The binder covered a largely helical face of a nuclear transport factor 2 family protein from Alphaproteobacteria, where nonpolar side chains lay among charged and polar ones, with strands and loops along the edge. All structures and outcomes described here were computed, and none has been checked by experiment.

Target sequence: MAANAEAFIQTILGMVKNRDYAGIPDIIAPGAVLHTPRHFKPITDIRHFAAVLLMVPQVIEGFHYSRTWAQGDTALMEFKGTIDGKLIHGLDIFVLDDDNRASELTVFLRPTSAHAILGEAEDKLILAELARRKAGTPPTQSE

Starting binder sequence: DEDEDEDDEGLSPRGRRAIRRFTRRMERTIASFKDPEDREFLRKFLRSVVRALRKHLKRAFRN

This is the structural model for those sequences.
Amino acid sequence: MAANAEAFIQTILGMVKNRDYAGIPDIIAPGAVLHTPRHFKPITDIRHFAAVLLMVPQVIEGFHYSRTWAQGDTALMEFKGTIDGKLIHGLDIFVLDDDNRASELTVFLRPTSAHAILGEAEDKLILAELARRKAGTPPTQSE
Amino acid sequence: DEDEDEDDEGLSPRGRRAIRRFTRRMERTIASFKDPEDREFLRKFLRSVVRALRKHLKRAFRN
């Protein structure tokens, strides 16, 4: 388990170093959930999860993982960079399944202005997903 | 790259160039994905990111 979290970190670092993100769908577990910085309710659309992993490193100038920690099935990956010369500082916490794929990602982000860019880009998609869930909830049935 | 593109209201030439570079890089990366549904979702997300980035860059230069 601990060796799996380190290997996962190296996979992510390699994607950023090589700018090769085609493998992102392979590292996300079926049923994985995303906890976004601005909304408490988890997002279950794994394409949203994949989009975050692809685009956050690309939208932030000088993006790099500044510190990483592996413990058991959990990987902590701190990142830094800038947007328009302003510092962006964040933390990704990944929980891995037995196939070494992310079953959960929680994203923490500072300062508040970073939320205005990254959170705003996500808000419309998040609200649409949550609205679909409420509209699509089936009536309670005896089966 | 040309410096004479008409500025969108409140967006500087530097901001415009940054958005073009990011968009081009993302489009190349998205094209490398095999699943068409993944590509379509990523393009939708890219449009949302670009919209948010434009809005932020306009605010940054209004002061």

The binder met this surface mainly with its second and third helices and the loop between them.

## Mutant 1: S32L

The binder's Ser32, at the end of the second helix, had no lasting contact with the target. With leucine there, the design ranked worse. The model could not place this binder reliably, so no contacts were available to explain the loss.

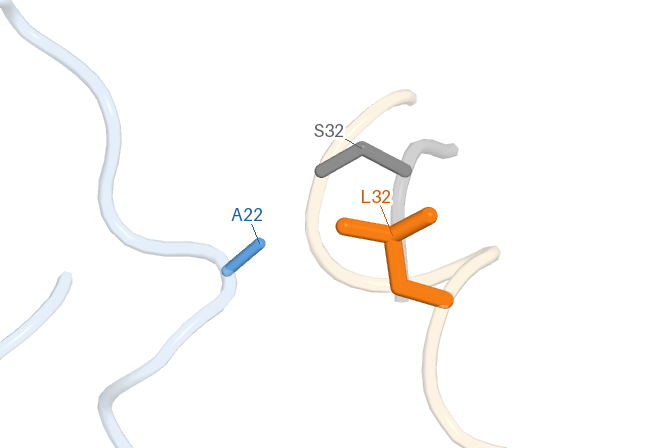
S32L near the target's Ala22, with the old side chain in gray, the new one in orange and target residues in blue. In every panel, a dashed line is a polar contact in that particular model; the text counts only contacts that most of the models share.

## Mutant 2: F61L

Phe61 lay in the binder's C-terminal tail and did not engage the target. Replacing it with leucine left predicted binding about the same. Leu61 stayed off the target too, which suggested that the position mattered little to the interface.

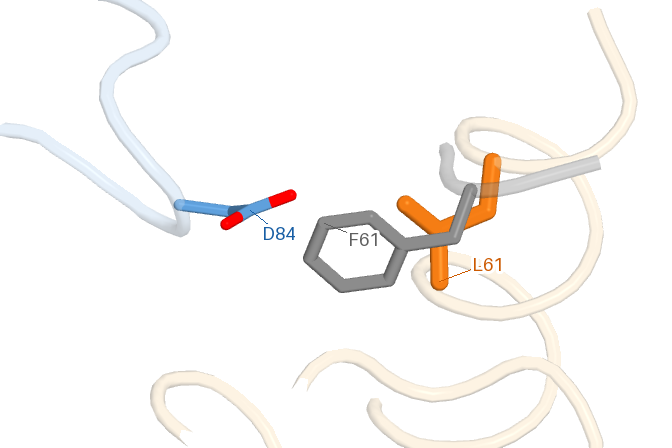
F61L, shown with the target's Asp84.

## Mutant 3: L53Y

Leu53, on the binder's third helix, only grazed the target's Val59 and Ile83. Predicted affinity fell sharply with tyrosine. No dependable binding arrangement emerged, perhaps because the space that held a leucine could not take a long, rigid ring.

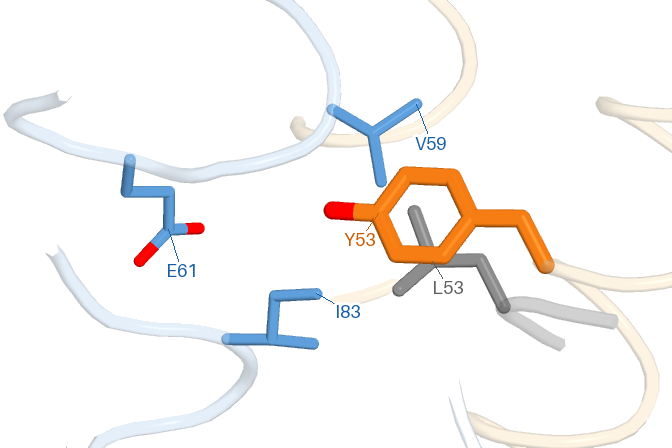
L53Y beside the target's Val59, Glu61 and Ile83.

## Mutant 4: A18I + D38L

Ala18, on the binder's second helix, made no regular contact, while Asp38, early in the third, brushed the target's Arg47. The predicted effect of the pair was positive, and this mutant became the best design so far.

Leu38 rested against Arg47, whereas Ile18 still had no consistent partner, and the binder's Phe33 lost touch with the target's Leu54. The carbon stretch of an arginine can serve as a nonpolar surface, which may have suited leucine. Neither edit was tested alone, so the credit could not be divided.

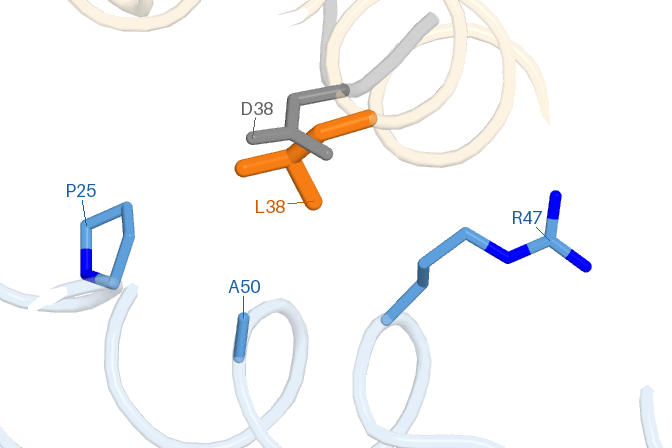
D38L among the target's Pro25, Arg47 and Ala50.

## Mutant 5: K44L

In the new best design, Lys44 on the binder's third helix sat near the like charge of the target's Arg132. Changing it to leucine made no appreciable difference to the ranking, and the edit was not kept. Leu44 found no partner on the target, and any repulsion it removed had probably been minor.

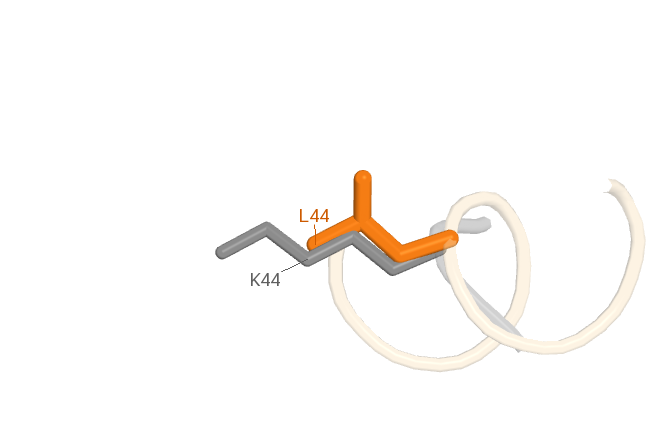
K44L, with no target residue close enough to be drawn.

## Mutant 6: L53F

The binder's Leu53, still in light contact with the target's Val59 and Ile83, was changed to phenylalanine. Predicted binding was weaker. The ring leaned on the target's Ile117, but this did not yield a net gain. Taken with the tyrosine result, it suggested that an aromatic ring fitted here less well than leucine, with or without a hydroxyl.

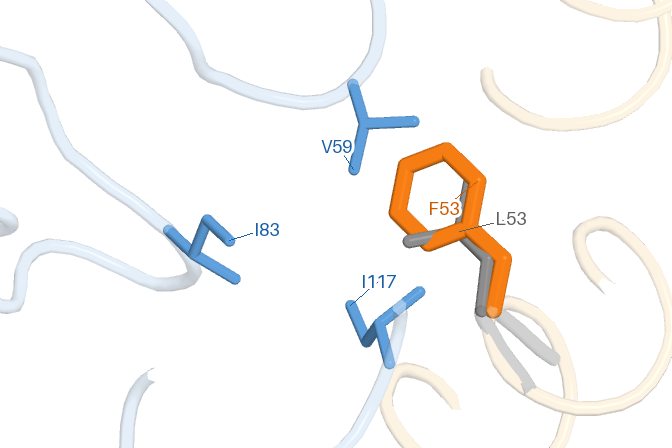
L53F with the target's Val59, Ile83 and Ile117.

## Mutant 7: H56Y

His56, late in the binder's third helix, lay against the target's Lys86 and Ile117. With tyrosine the modelled interface improved, and the edit was carried forward.

Tyr56 kept Ile117 and reached the target's Ile83 and Ser113 in place of Lys86. Along the same helix, the binder's Phe45, Val49 and Ala52 gained contacts with the target's Ala121, Leu118 and Ile117 respectively, although the binder's Leu42 lost the target's Met55. The larger ring probably covered the two isoleucines better and helped seat the helix.

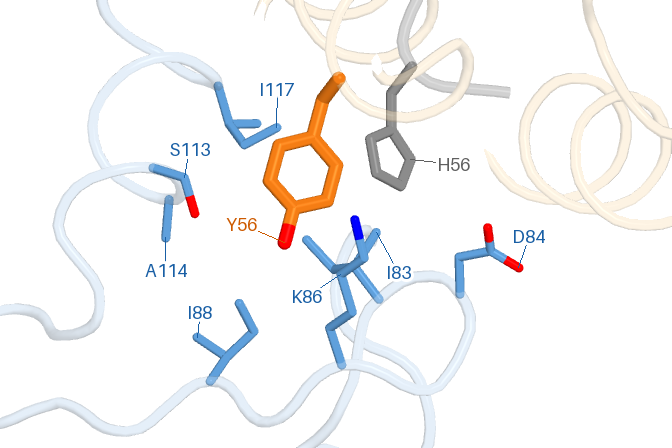
H56Y surrounded by target residues including Ile83, Lys86, Ser113 and Ile117.

## Mutant 8: V49Y

Val49, midway along the binder's third helix, touched the target's Leu118. The tyrosine mutant ranked worse. Tyr49 met the target's Met55 and Ala121 instead, and the binder's Arg59 gained a salt bridge to the target's Glu120. However, the binder's Phe45 and Ser48 both lost Ala121, and its Phe41 lost the target's Leu125. The bulky ring seemed to have pushed its neighbours out of place.

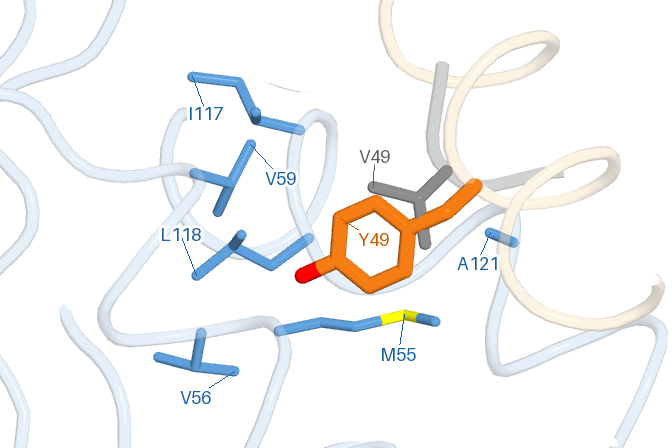
V49Y amid target residues including Met55, Leu118 and Ala121.

## Mutant 9: F45A

Phe45, on the binder's third helix, spanned the target's His48, Ala51, Met55, Ala121 and Leu125. Cutting it back to alanine lowered predicted affinity. Ala45 retained only Leu125, and nearby contacts rearranged, with the binder's Val49 moving from the target's Leu118 to Ala121. A methyl group presumably could not fill the space between the two target helices that the ring had bridged.

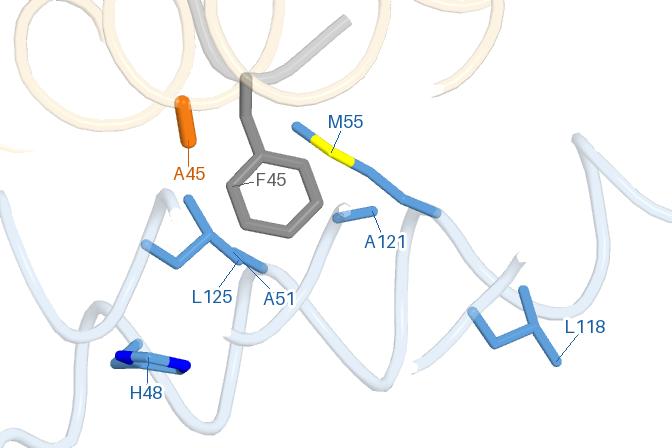
F45A with the target's His48, Ala51, Met55, Leu118, Ala121 and Leu125.

## Mutant 10: F41W

One helical turn earlier, the binder's Phe41 rested on the target's Arg47, His48 and Leu125. Tryptophan left the ranking essentially unchanged and was not adopted. It touched the same residues, so the extra ring area apparently added little. Elsewhere, the binder's Thr29 traded its contact with the target's Leu54 for a hydrogen bond to Gln58.

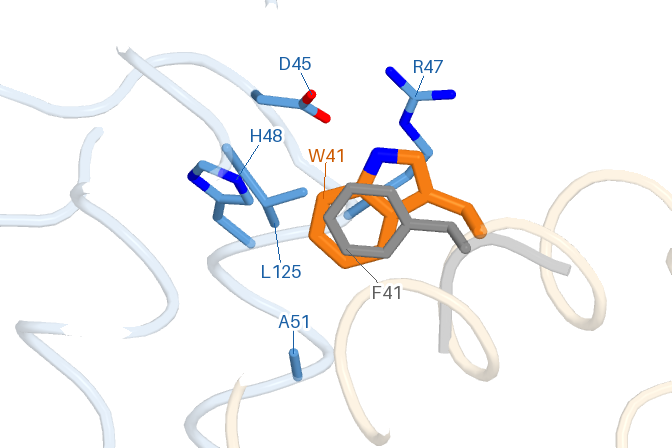
F41W beside target residues including Arg47, His48 and Leu125.

## Mutant 11: S32T

The binder's Ser32, now just within reach of the target's Ala22, was replaced by threonine. The predicted effect was neutral, and serine stayed. Thr32 made the same glancing contact, with some reshuffling along the binder's third helix. This edge position seemed to accept either small polar residue, whereas leucine had fared worse in the starting design.

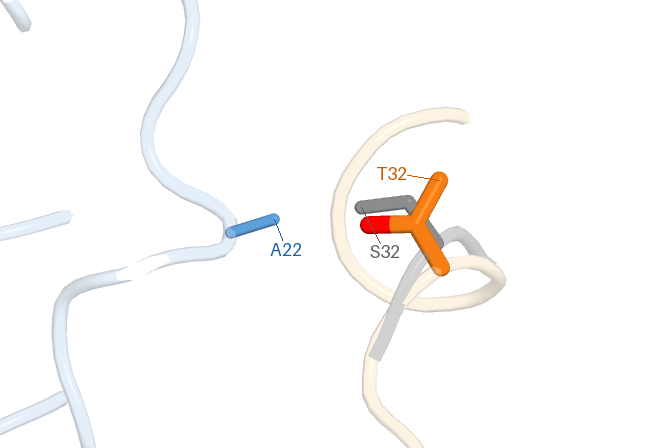
S32T next to the target's Ala22.

## Mutant 12: F33H + L42G

Phe33, in the binder's connecting loop, covered the target's Tyr21, Ala22 and Pro25, and Leu42, on the third helix, sat against the target's Ala51 and Leu54. The modelled interface deteriorated severely, leaving no trustworthy placement for the binder. Histidine is more polar than phenylalanine, while glycine removes the side chain and tends to destabilize a helix. Either edit, or both, could have been responsible.

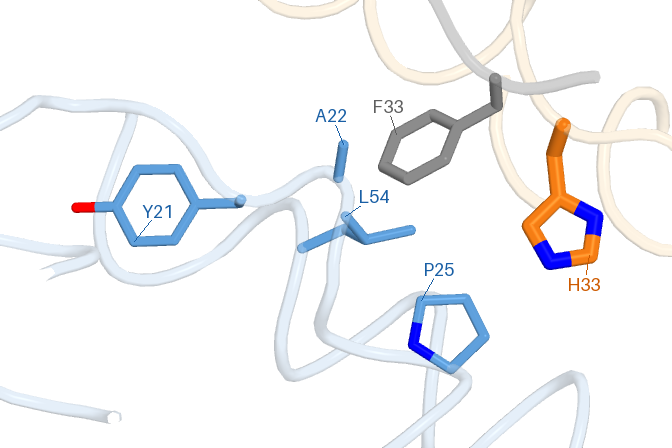
F33H with the target's Tyr21, Ala22, Pro25 and Leu54.

## Mutant 13: F41L

The binder's Phe41, in contact with the target's Arg47, His48 and Leu125, was changed to leucine. Predicted binding was stronger, making this the best design so far.

Leu41 kept Arg47 and His48 but gave up Leu125. The binder's Asp35 formed a salt bridge with Arg47, its Glu37 settled against the same arginine, and its Thr29 hydrogen-bonded to the target's Gln58, while a few nonpolar contacts elsewhere were lost. The Thr29 bond had also appeared with tryptophan, without benefit. A likelier explanation was that the smaller side chain let the binder's acidic residues approach Arg47.

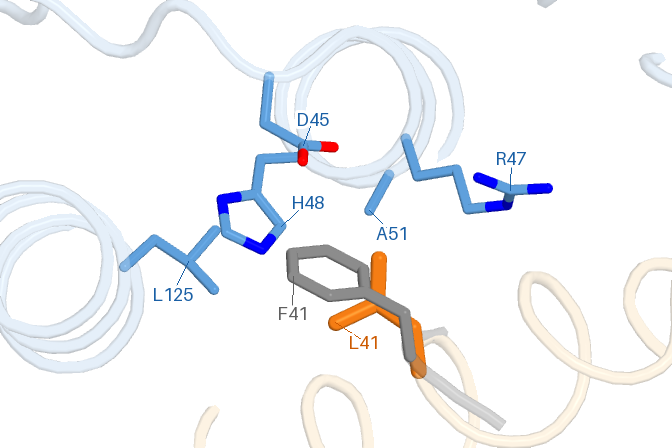
F41L near target residues including Arg47, His48 and Leu125.

## Mutant 14: L41Y + R51E

The binder's Leu41 touched the target's Arg47 and His48, while its Arg51, further along the third helix, had no persistent partner. Together the edits had a negative predicted effect.

Tyr41 regained the target's Leu125 and hydrogen-bonded to His48, and Glu51 formed a salt bridge with the target's Lys124. Against that, the binder lost the Asp35 salt bridge to Arg47 and the Thr29 hydrogen bond to the target's Gln58. This was consistent with a ring at position 41 hindering the approach to Arg47, though neither edit was isolated.

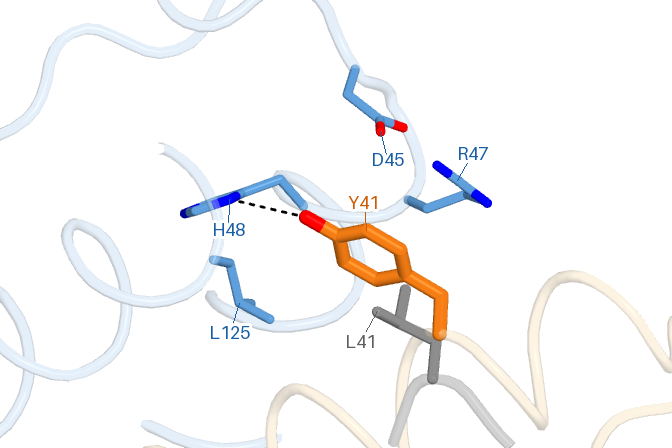
L41Y with the target's Asp45, Arg47, His48 and Leu125.

## Mutant 15: T29Q + V49Y

Thr29, on the binder's second helix, touched the target's Tyr21 and hydrogen-bonded to Gln58, and the binder's Val49 sat against the target's Met55 and Leu118. This mutant ranked far worse. The binder took up a different pose, with Gln29 making no sustained contact and Tyr49 lying on the target's Phe108. The pair alone could not show which edit had caused the move.

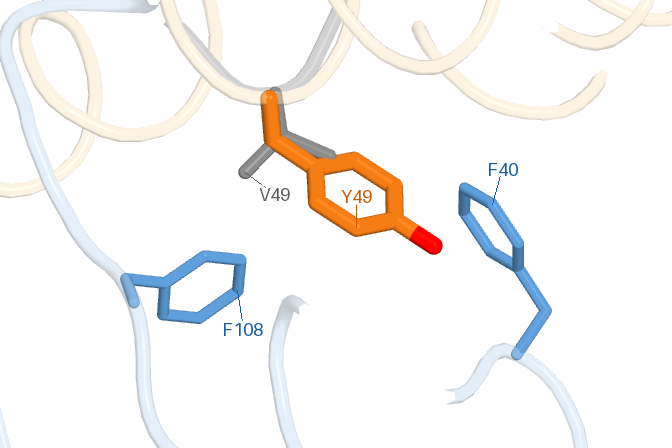
V49Y with the target's Phe40 and Phe108, the old binder laid onto the new pose.

## Mutant 16: V49Y

Here the only edit was tyrosine for the binder's Val49, the residue next to the target's Met55 and Leu118. Predicted affinity dropped steeply. The pose changed again, bringing Tyr49 onto the target's Pro37, so this edit was enough to displace the binder without T29Q. The same edit had cost less in an earlier design, but every result pointed to too little room for tyrosine.

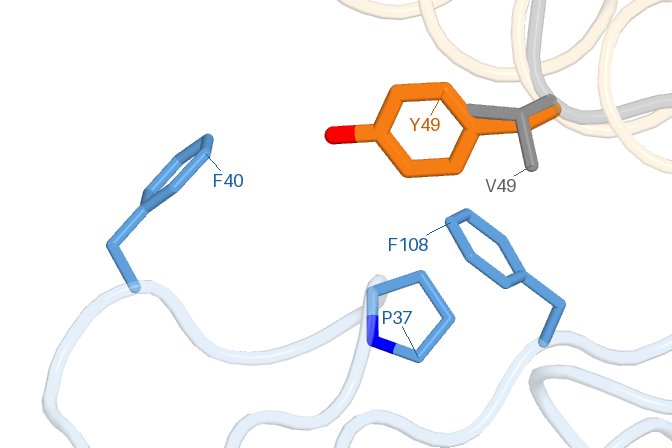
V49Y with the target's Pro37, Phe40 and Phe108, the old binder laid onto the new pose.

## Mutant 17: I18F

By this stage the binder's Ile18 had come to rest against the target's Asp84. Phenylalanine weakened predicted binding. The ring contacted the target's Glu61 and Ile83 instead, and the binder's Met26 lost the target's Leu54. The larger residue may have nudged the second helix out of position.

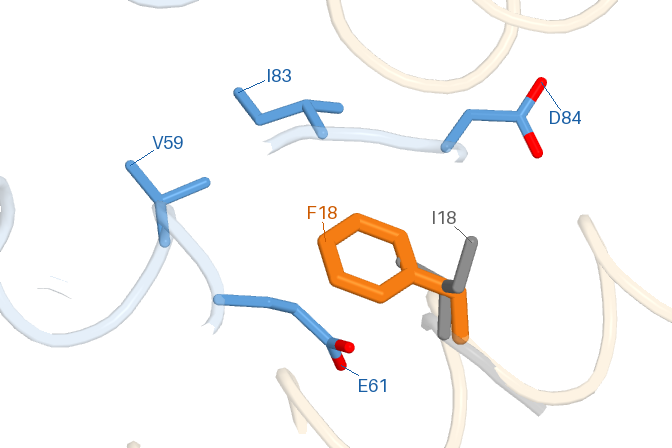
I18F among the target's Val59, Glu61, Ile83 and Asp84.

## Mutant 18: M26V

Met26, on the binder's second helix, stretched across the target's Leu54, Met55 and Gln58. With valine, the predicted effect was strongly negative, and the model settled on no reliable complex. Valine is shorter and less suited to a helix, so it probably could not replace methionine's reach across this patch.

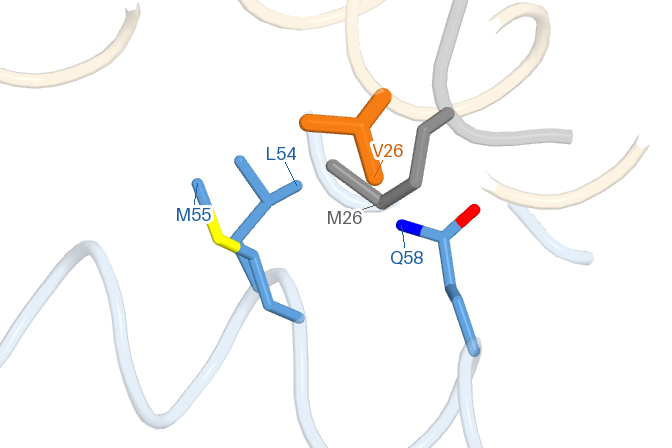
M26V with the target's Leu54, Met55 and Gln58.

## The resulting design

The best design overall was mutant 13, which carried A18I + D38L + F41L + H56Y. It ranked far better than the starting binder, and its interface was predicted with confidence.

Final binder sequence: DEDEDEDDEGLSPRGRRIIRRFTRRMERTIASFKDPELRELLRKFLRSVVRALRKYLKRAFRN

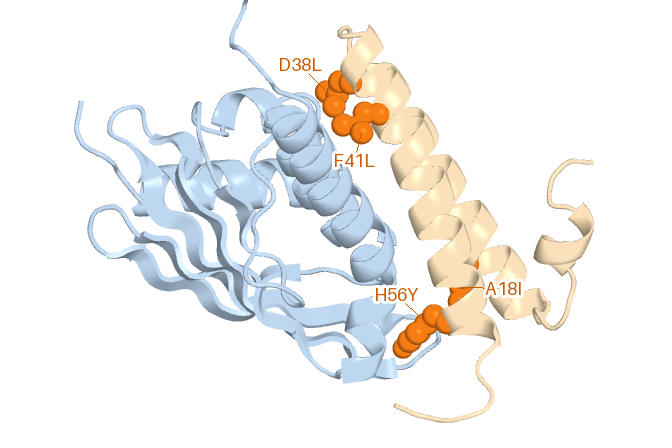
The final complex, with the target in pale blue, the binder in pale orange and the side chains that differ from the start as orange spheres.

## What this target wants

The predictions favored a nonpolar core over the target's Ala51, Leu54, Met55, Leu118 and Ala121. In the binder, that meant a long, flexible Met26, a large Phe45 bridging two target helices and a compact Val49. The binder's Phe22, Leu42 and Leu46 completed this core, and its Phe33 covered the target's Tyr21 and Pro25, although none of these was tested alone.

At one end, the predictions favored tyrosine at binder position 56, against the target's Ile83, Ser113 and Ile117. At the other, they favored leucine over a ring at binder position 41, with the binder's Leu38 and acidic Asp35 and Glu37 gathered around the target's Arg47. The binder's Thr29 and Arg14 added polar links to the target's Gln58 and Asp84 respectively.

The changes to avoid in the binder were shortening Met26 or Phe45, putting the tested aromatic residues at positions 18, 49 or 53, placing leucine at 32, and combining F33H with L42G. The edits tried at positions 44 and 61 made little difference. New contacts alone were a poor guide, since several mutants gained them, lost established ones and ranked worse.